Engineer: The target is a minor tail protein: MQRIDNVDELNTLPQFSVVQFRGLELGESRRLVWQLDGAWFAPGSDDFMYGYQFPQEAYPARVLWRPDQEA

The starting nanobody, numbered sequentially along its chain, is: QVQLQESGGGLVQAGGSLRLSCAASGSISSNYIMGWYRQAPGKEREFVATIPSEEFTLYADSVKGRFTISRDNAKNTVYLQMNSLKPEDTAVYYCAVFVQPDDGSTGVTVYWGQGTQVTVSS

A model of the two together, with the target as the first chain:
């Protein structure tokens, strides 16, 4: 399971990668799982984020799935 | 805690259509990403489509415009309408769900279905 410590590493992930950020409590704070398609999309919400918008407290993230090795 | 039941696979001629279904049962929170992945023999499993919310649907470039993902939240079921099928779409199609726990913990769990075979003949 690949560990992501910062936005520079986050920006290396290929499209459609799915990550879990660590326990960030913001508003509807339980949005830990996100999927990349140009921007990051979380379940059950209109919200999307660009990688630079995740606060440092959200890291480390862990890659749950990515297209280029998980056969 | 979550079980996935896929259906709708089969053999179809190129240019044809199939509709896949995946029903999730068990304890599922409202915070999950559900969708479809596929794996052809000798290839890596690849992303096909997910539907994180009612307003956002994500598609692999290879299927965009031909496949449509939809969901019935009351039944925790996703559907994949596959039109204009090509031999390159031949694969085992897996339903997947990425589930965030309701209890405030950070342990996201990934569940995979057993897969359903789609074979597109030319």
């Amino acid at each position: 399971m690949q560990r992501i410590d910062n936005v520079d590493e986050l920006n290396t992930l290929p499209q459609f990668s799915v990550v879990q950020f660590r326990g960030l409590e913001l508003g509807e704070s339980r949005r830990l799982v996100w999927q990349l398609d140009g921007a990051w999309f979380a379940p059950g919400s209109d919200d999307f984020m660009y990688g630079y918008q995740f606060p440092q407290e959200a890291y480390p993230a862990r890659v749950l799935w990515r297209p280029d090795q998980e056969a | 805690q979550v079980q996935l039941q896929e259906s709708g696979g089969g053999l179809v001629q190129a240019g044809g259509s199939l509709r896949l279904s995946c029903a999730a049962s068990g304890s599922i929170s409202s915070n999950y990403i559900m969708g479809w992945y596929r794996q052809a023999p000798g290839k890596e499993r690849e992303f096909v489509a997910t539907i994180p919310s009612e307003e956002f649907t994500l598609y692999a470039d290879s299927v965009k415009g031909r496949f449509t993902i939809s969901r019935d939240n009351a039944k925790n079921t996703v559907y994949l309408q596959m039109n204009s099928l090509k031999p390159e779409d031949t694969a085992v199609y897996y339903c997947a769900v990425f589930v965030q726990p309701d209890d405030g913990s950070t342990g996201v769990t990934v569940y995979w279905g057993q897969g359903t075979q789609v074979t597109v003949s030319s």

Analyst: The structures and effects here all come from a structural model, so they are plausible but unverified predictions.

Engineer: Does Q100F+G104W push the binder's predicted affinity up or down?

Analyst: Down, sharply. Binder Q100, in CDR3, lies against target R30 and L32 and hydrogen-bonds to their backbone, while G104 only grazes R30. Phenylalanine cannot make those side-chain bonds, and tryptophan adds bulk to a flexible spot. The model finds no reliable placement for the variant, so either mutation could be responsible.

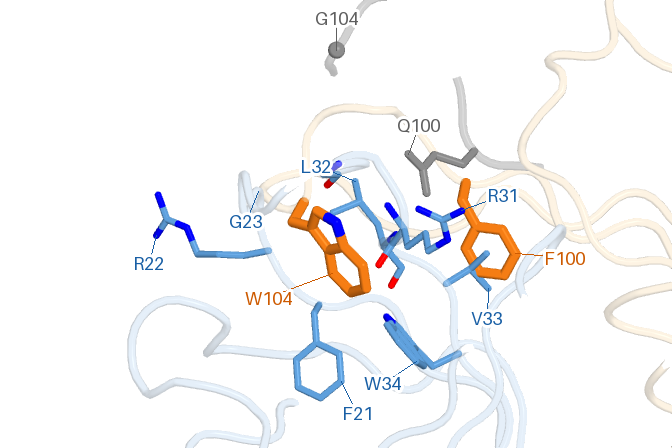
Q100F+G104W laid onto the earlier pose near target R31, L32 and V33, with old side chains gray, new ones orange and target residues blue. Throughout, dashed lines are the polar contacts of just the one model drawn; a bond that most other predictions lack is treated as absent in the text.

Engineer: Classify F56E+F98I as affinity-enhancing, affinity-reducing or neutral in the model.

Analyst: Strongly affinity-reducing, with no dependable pose. F56 in CDR2 rests on target F41 and D46, so glutamate would bring a negative charge near another. F98 in CDR3 covers the target's hydrophobic V18, L64 and W65, which the smaller isoleucine may fill less well.

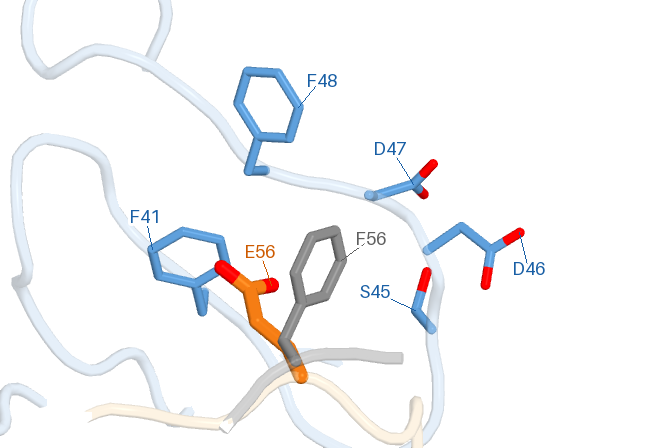
F56E laid onto the earlier pose near target F41 and D46.

Engineer: Is Y32D+Y59L expected to make this a weaker binder?

Analyst: Yes, weaker, and its placement becomes uncertain. Y32 in CDR1 only brushes target P43, and Y59 in CDR2 only brushes target F16. Such light contacts don't explain the loss, though the rings might support the binder's own loops.

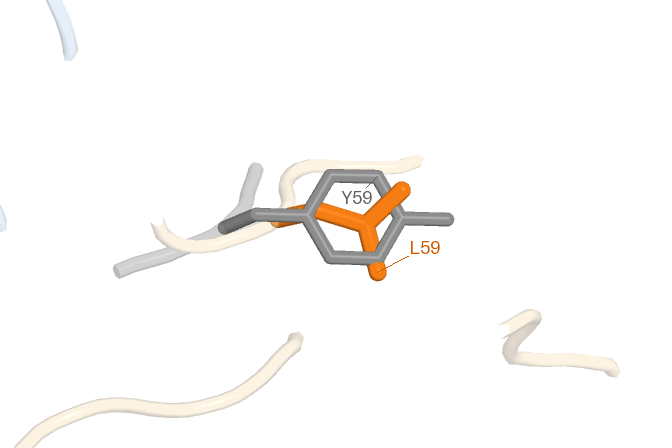
Y59L, with no target residue close enough to draw.

Engineer: Which way does T50R+S53I move the computed affinity?

Analyst: Far down. Both sit in CDR2, where T50 packs against and hydrogen-bonds to target Q35, and S53 touches target G44 and bonds to the backbone of S45. Arginine may be too long for the first site, and isoleucine lacks the hydroxyl used at the second. No clear pose emerges to tell these apart.

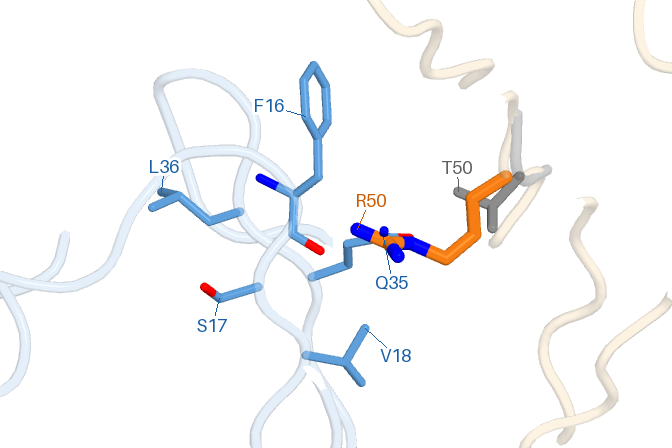
T50R laid onto the earlier pose near target V18 and Q35.

Engineer: How would you classify the predicted effect of F56I+F98L+Q100E?

Analyst: Strongly affinity-reducing, without a trustworthy pose. The binder gives up the ring on target F41 and the ring on V18, L64 and W65. Glutamate also lacks the amide hydrogens that Q100 can donate to the target's backbone. With all three changed together, I can't single one out.

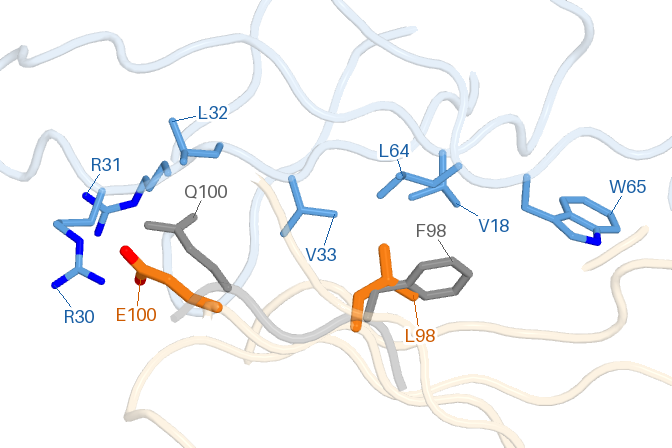
Q100E and F98L laid onto the earlier pose near target R30, L32, L64 and W65.

Engineer: Does N31G+I33L+Q100K weaken binding in the model?

Analyst: Yes, greatly, and the binder has no settled position. In CDR1, N31 skims target R30 and P43, while I33 packs against target V33 and P43. Glycine could loosen the loop, and leucine branches differently. In CDR3, lysine replaces Q100's amide with a positive charge near target R30, which may be unwelcome.

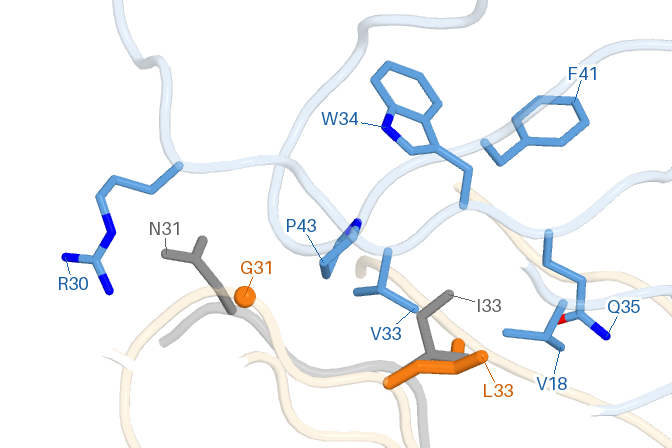
I33L and N31G laid onto the earlier pose near target R30, V33 and P43.

Engineer: I'd welcome your opinion on whether F56N+F98I+G107M raises or lowers predicted affinity.

Analyst: It lowers it steeply, leaving no credible pose. Asparagine offers target F41 little hydrophobic surface, and methionine enlarges a CDR3 position that just reaches target Q20. Every replacement of F98 so far accompanies a large loss, suggesting that the patch around target W65 prefers a ring, though other mutations are always present.

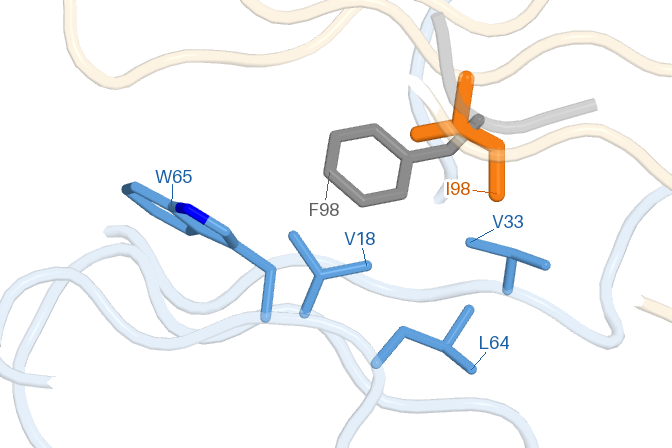
F98I near target V18, L64 and W65.

Engineer: Is P52G+L58A+D102N computed to be enhancing, reducing or neutral?

Analyst: Affinity-reducing, with an uncertain pose. In CDR2, P52 lies on target F41 and shares a backbone hydrogen bond with G44, while L58 spans target Q35, D37 and F41. Glycine and alanine would remove much of that packing. D102 in CDR3 bonds to target R30 through its own backbone, which asparagine could in principle still do.

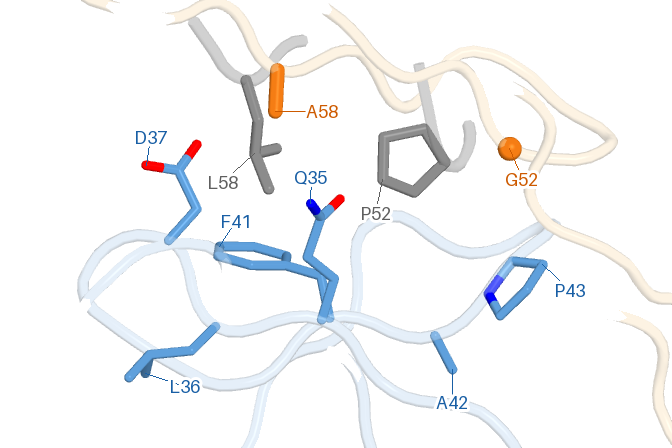
L58A and P52G near target Q35, D37 and F41.

Engineer: I was wondering whether E55I+D102N is predicted to give a weaker binder.

Analyst: Not weaker; stronger, in fact. E55 in CDR2 holds a negative charge close to target D46, whereas I55 packs against that residue without the repulsion. N102 loses the bond to target R30 and makes no lasting contact. Relieving the charge conflict is the likelier benefit, although it isn't isolated. Both mutations carry forward into the best design so far.

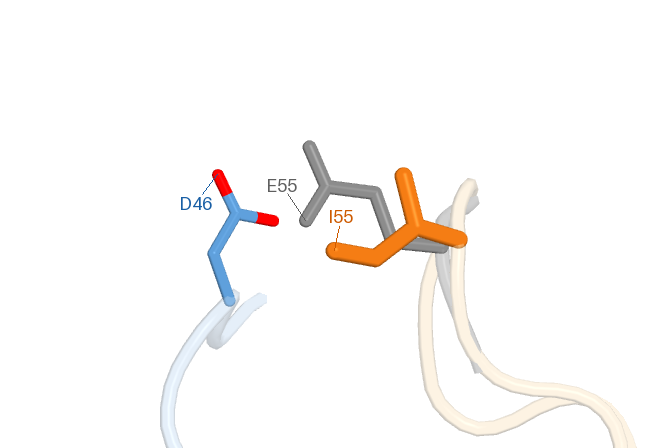
E55I beside target D46.

Engineer: From there, does S53L send the modelled affinity up or down?

Analyst: Down, by a lot, and the pose is no longer reliable. Binder S53 sits against target G44, which has no side chain, so CDR2 approaches the target's backbone closely. Leucine probably needs more room than that allows, as may the earlier isoleucine.

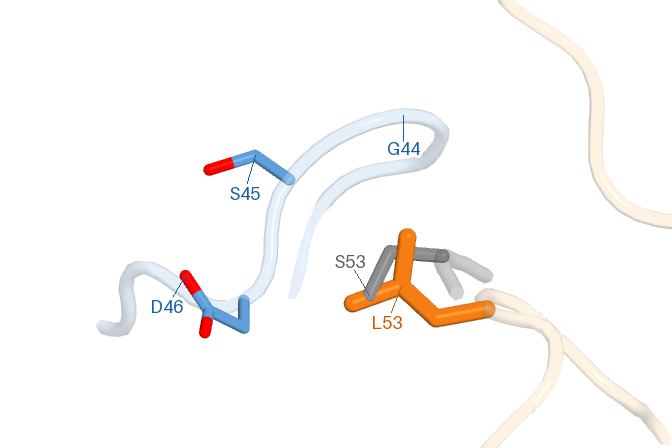
S53L near target G44, S45 and D46.

Engineer: Classify N31D+Y32D+L58A by its expected effect on affinity.

Analyst: Strongly affinity-reducing, with no convincing placement. Binder N31 and Y32 make only glancing contact with target P43, and both become acidic. Alanine again removes L58's reach across target Q35, D37 and F41. That is the most obvious loss, but the adjacent charges could also disturb CDR1.

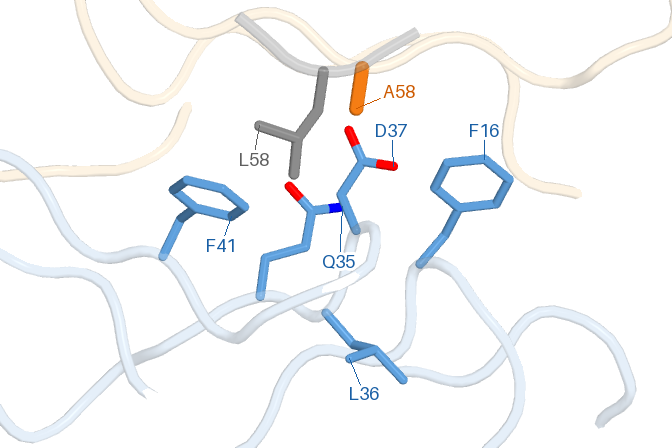
L58A near target Q35, D37 and F41.

Engineer: Does F56I alone make the predicted binding weaker?

Analyst: No, stronger, and it joins the best design so far. Binder F56 touches target F41 and D46, while isoleucine keeps only the contact with F41. A compact hydrophobic side chain apparently suffices, though the contacts don't fully explain the gain. The earlier loss with F56I may therefore have come from its companions, F98L and Q100E.

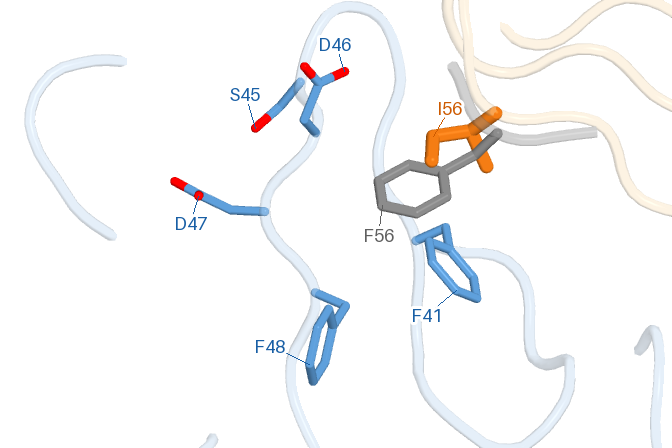
F56I near target F41 and D46.

Engineer: And does I56R push the computed affinity up or down?

Analyst: Down. Arginine keeps the packing on target F41 and adds a salt bridge to D37. However, binder P52 loses its backbone bond to target G44, S53 loses its packing there, and framework E44 leaves target D68. I infer that the new charge pair doesn't repay the disturbance elsewhere. I56 stays.

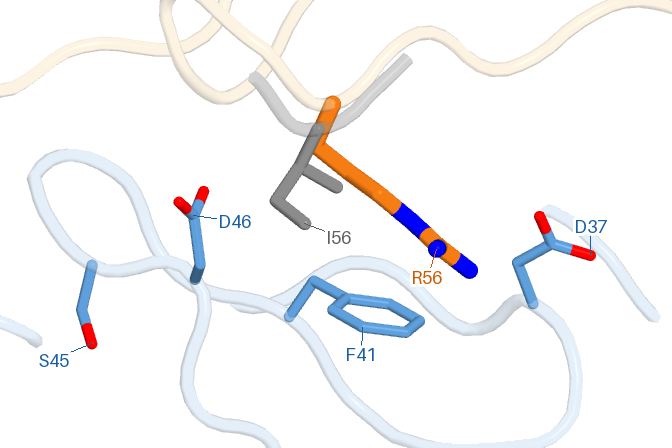
I56R near target D37 and F41.

Engineer: Where does the model put N31D+Y32N+I56R: enhancing, reducing or neutral?

Analyst: Strongly reducing. R56 again pairs with target D37 and rests on F41, while binder D31 and N32 only graze the target around P43. Binder S53 loses its packing on target G44, and framework E44 comes near the like-charged target E70. The CDR1 mutations seem to deepen the loss seen with arginine alone.

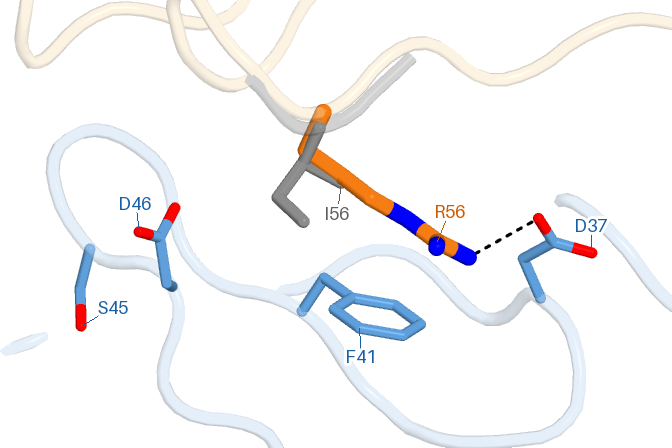
I56R, from the combined variant, near target D37 and F41.

Engineer: Would V108I be expected to make a weaker binder?

Analyst: Not weaker, just about equivalent. V108 in CDR3 packs against target Q20 and L64. Isoleucine holds no consistent contact, while binder Q100 gains one with target V33, so the changes may offset each other. The best design so far keeps valine.

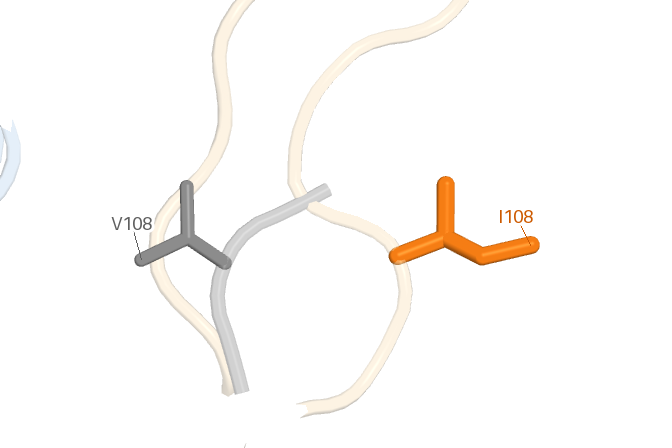
V108I, with the old binder laid onto the new pose and no target residue close enough to draw.

Engineer: What does L58K do to predicted affinity, up or down?

Analyst: Far down, with no dependable pose. Lysine might seem a match for target D37, but binder L58 also packs against Q35 and F41. Together with the alanine variants, this suggests the site needs leucine's hydrophobic bulk more than a complementary charge.

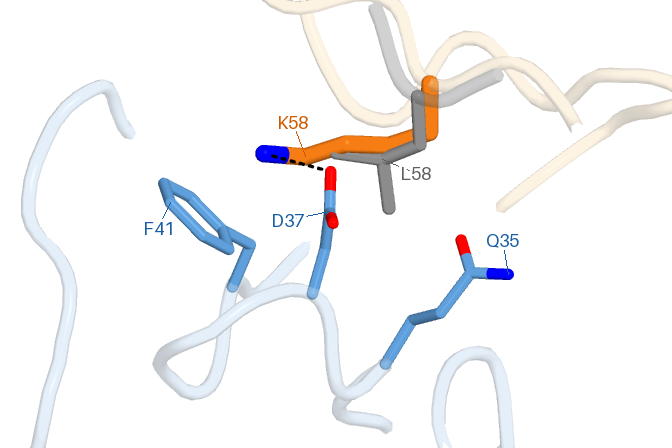
L58K near target Q35, D37 and F41.

Engineer: Classify N31D+Y32N+P52T according to the predictions.

Analyst: Affinity-enhancing, and all three carry forward. The pose shifts: binder D31 now packs against target P43 and G44, where asparagine only brushed P43, and N32 stays peripheral. T52 gives up proline's backbone bond to G44 and has no stable contact. Instead, binder E54 packs on P43 and bonds to G44's backbone, and L58 reaches target F16.

Some packing goes: binder I33 on target V33, T50 on Q35, and S53 on G44. The same CDR1 pair fared badly alongside I56R, so context matters. Removing proline may let CDR2 resettle, but P52T is never seen alone.

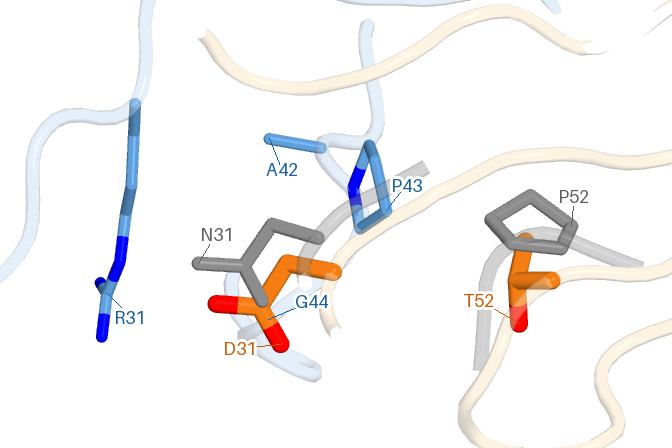
N31D and P52T near target P43 and G44.

Engineer: Does N32Y+S53I+Y59R leave the binder weaker in the model?

Analyst: Yes, much weaker, and it can't be placed with confidence. Binder N32, S53 and Y59 only skim the target, the first two near P43 and the last at F16, so lost contacts explain little. Crowding is possible, since each enlargement of S53 accompanies a large drop, but the other mutations may contribute.

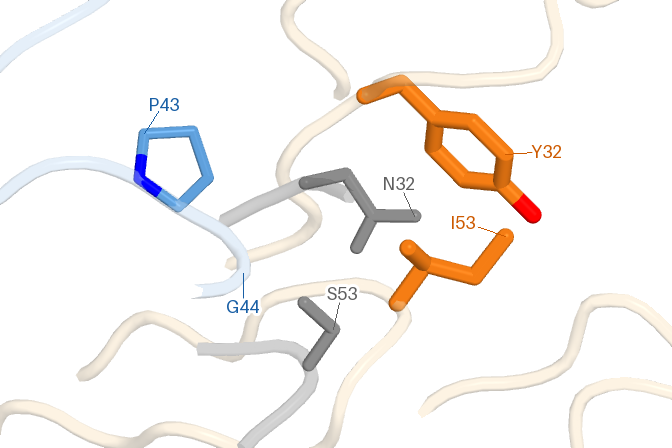
S53I and N32Y near target P43 and G44.

Engineer: Which design is best overall, and what does this target favor?

Analyst: The best carries N31D+Y32N+P52T+E55I+F56I+D102N. It has a confidently modelled interface and is predicted to bind far better than the start: QVQLQESGGGLVQAGGSLRLSCAASGSISSDNIMGWYRQAPGKEREFVATITSEIITLYADSVKGRFTISRDNAKNTVYLQMNSLKPEDTAVYYCAVFVQPNDGSTGVTVYWGQGTQVTVSS

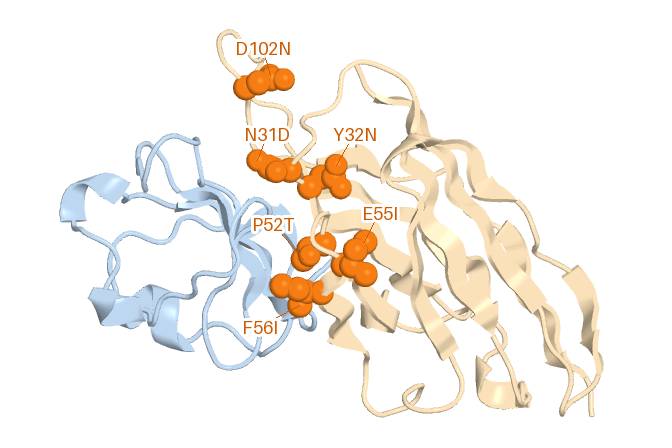
The whole final complex, with the target pale blue, the binder pale orange and side chains that differ from the start as orange spheres.

Analyst: The predictions favor aromatic cover for the target's hydrophobic strand residues. Binder Y37, F47, F98 and W112 all meet W65, with F98 also on V18 and L64. Hydrophobic L58 spans target F16, Q35 and D37.

Around that core, they favor hydrogen-bonding side chains: binder T50 to target Q35, T109 to Q20, E54 to the backbone of G44, and Q100 to the backbone of L32, V33 and P43. Binder D31 and I33 pack against target P43, and P101 against L32. Isoleucine is favored at binder 55 and 56, although neither keeps a steady contact in the final pose.

They disfavor bulk at binder 53, positive charges at 56 or 58 despite nearby target D37, and probably acidic side chains beside target D46. Replacing binder F98 or Q100 also looks risky, though that evidence comes only from combined mutations.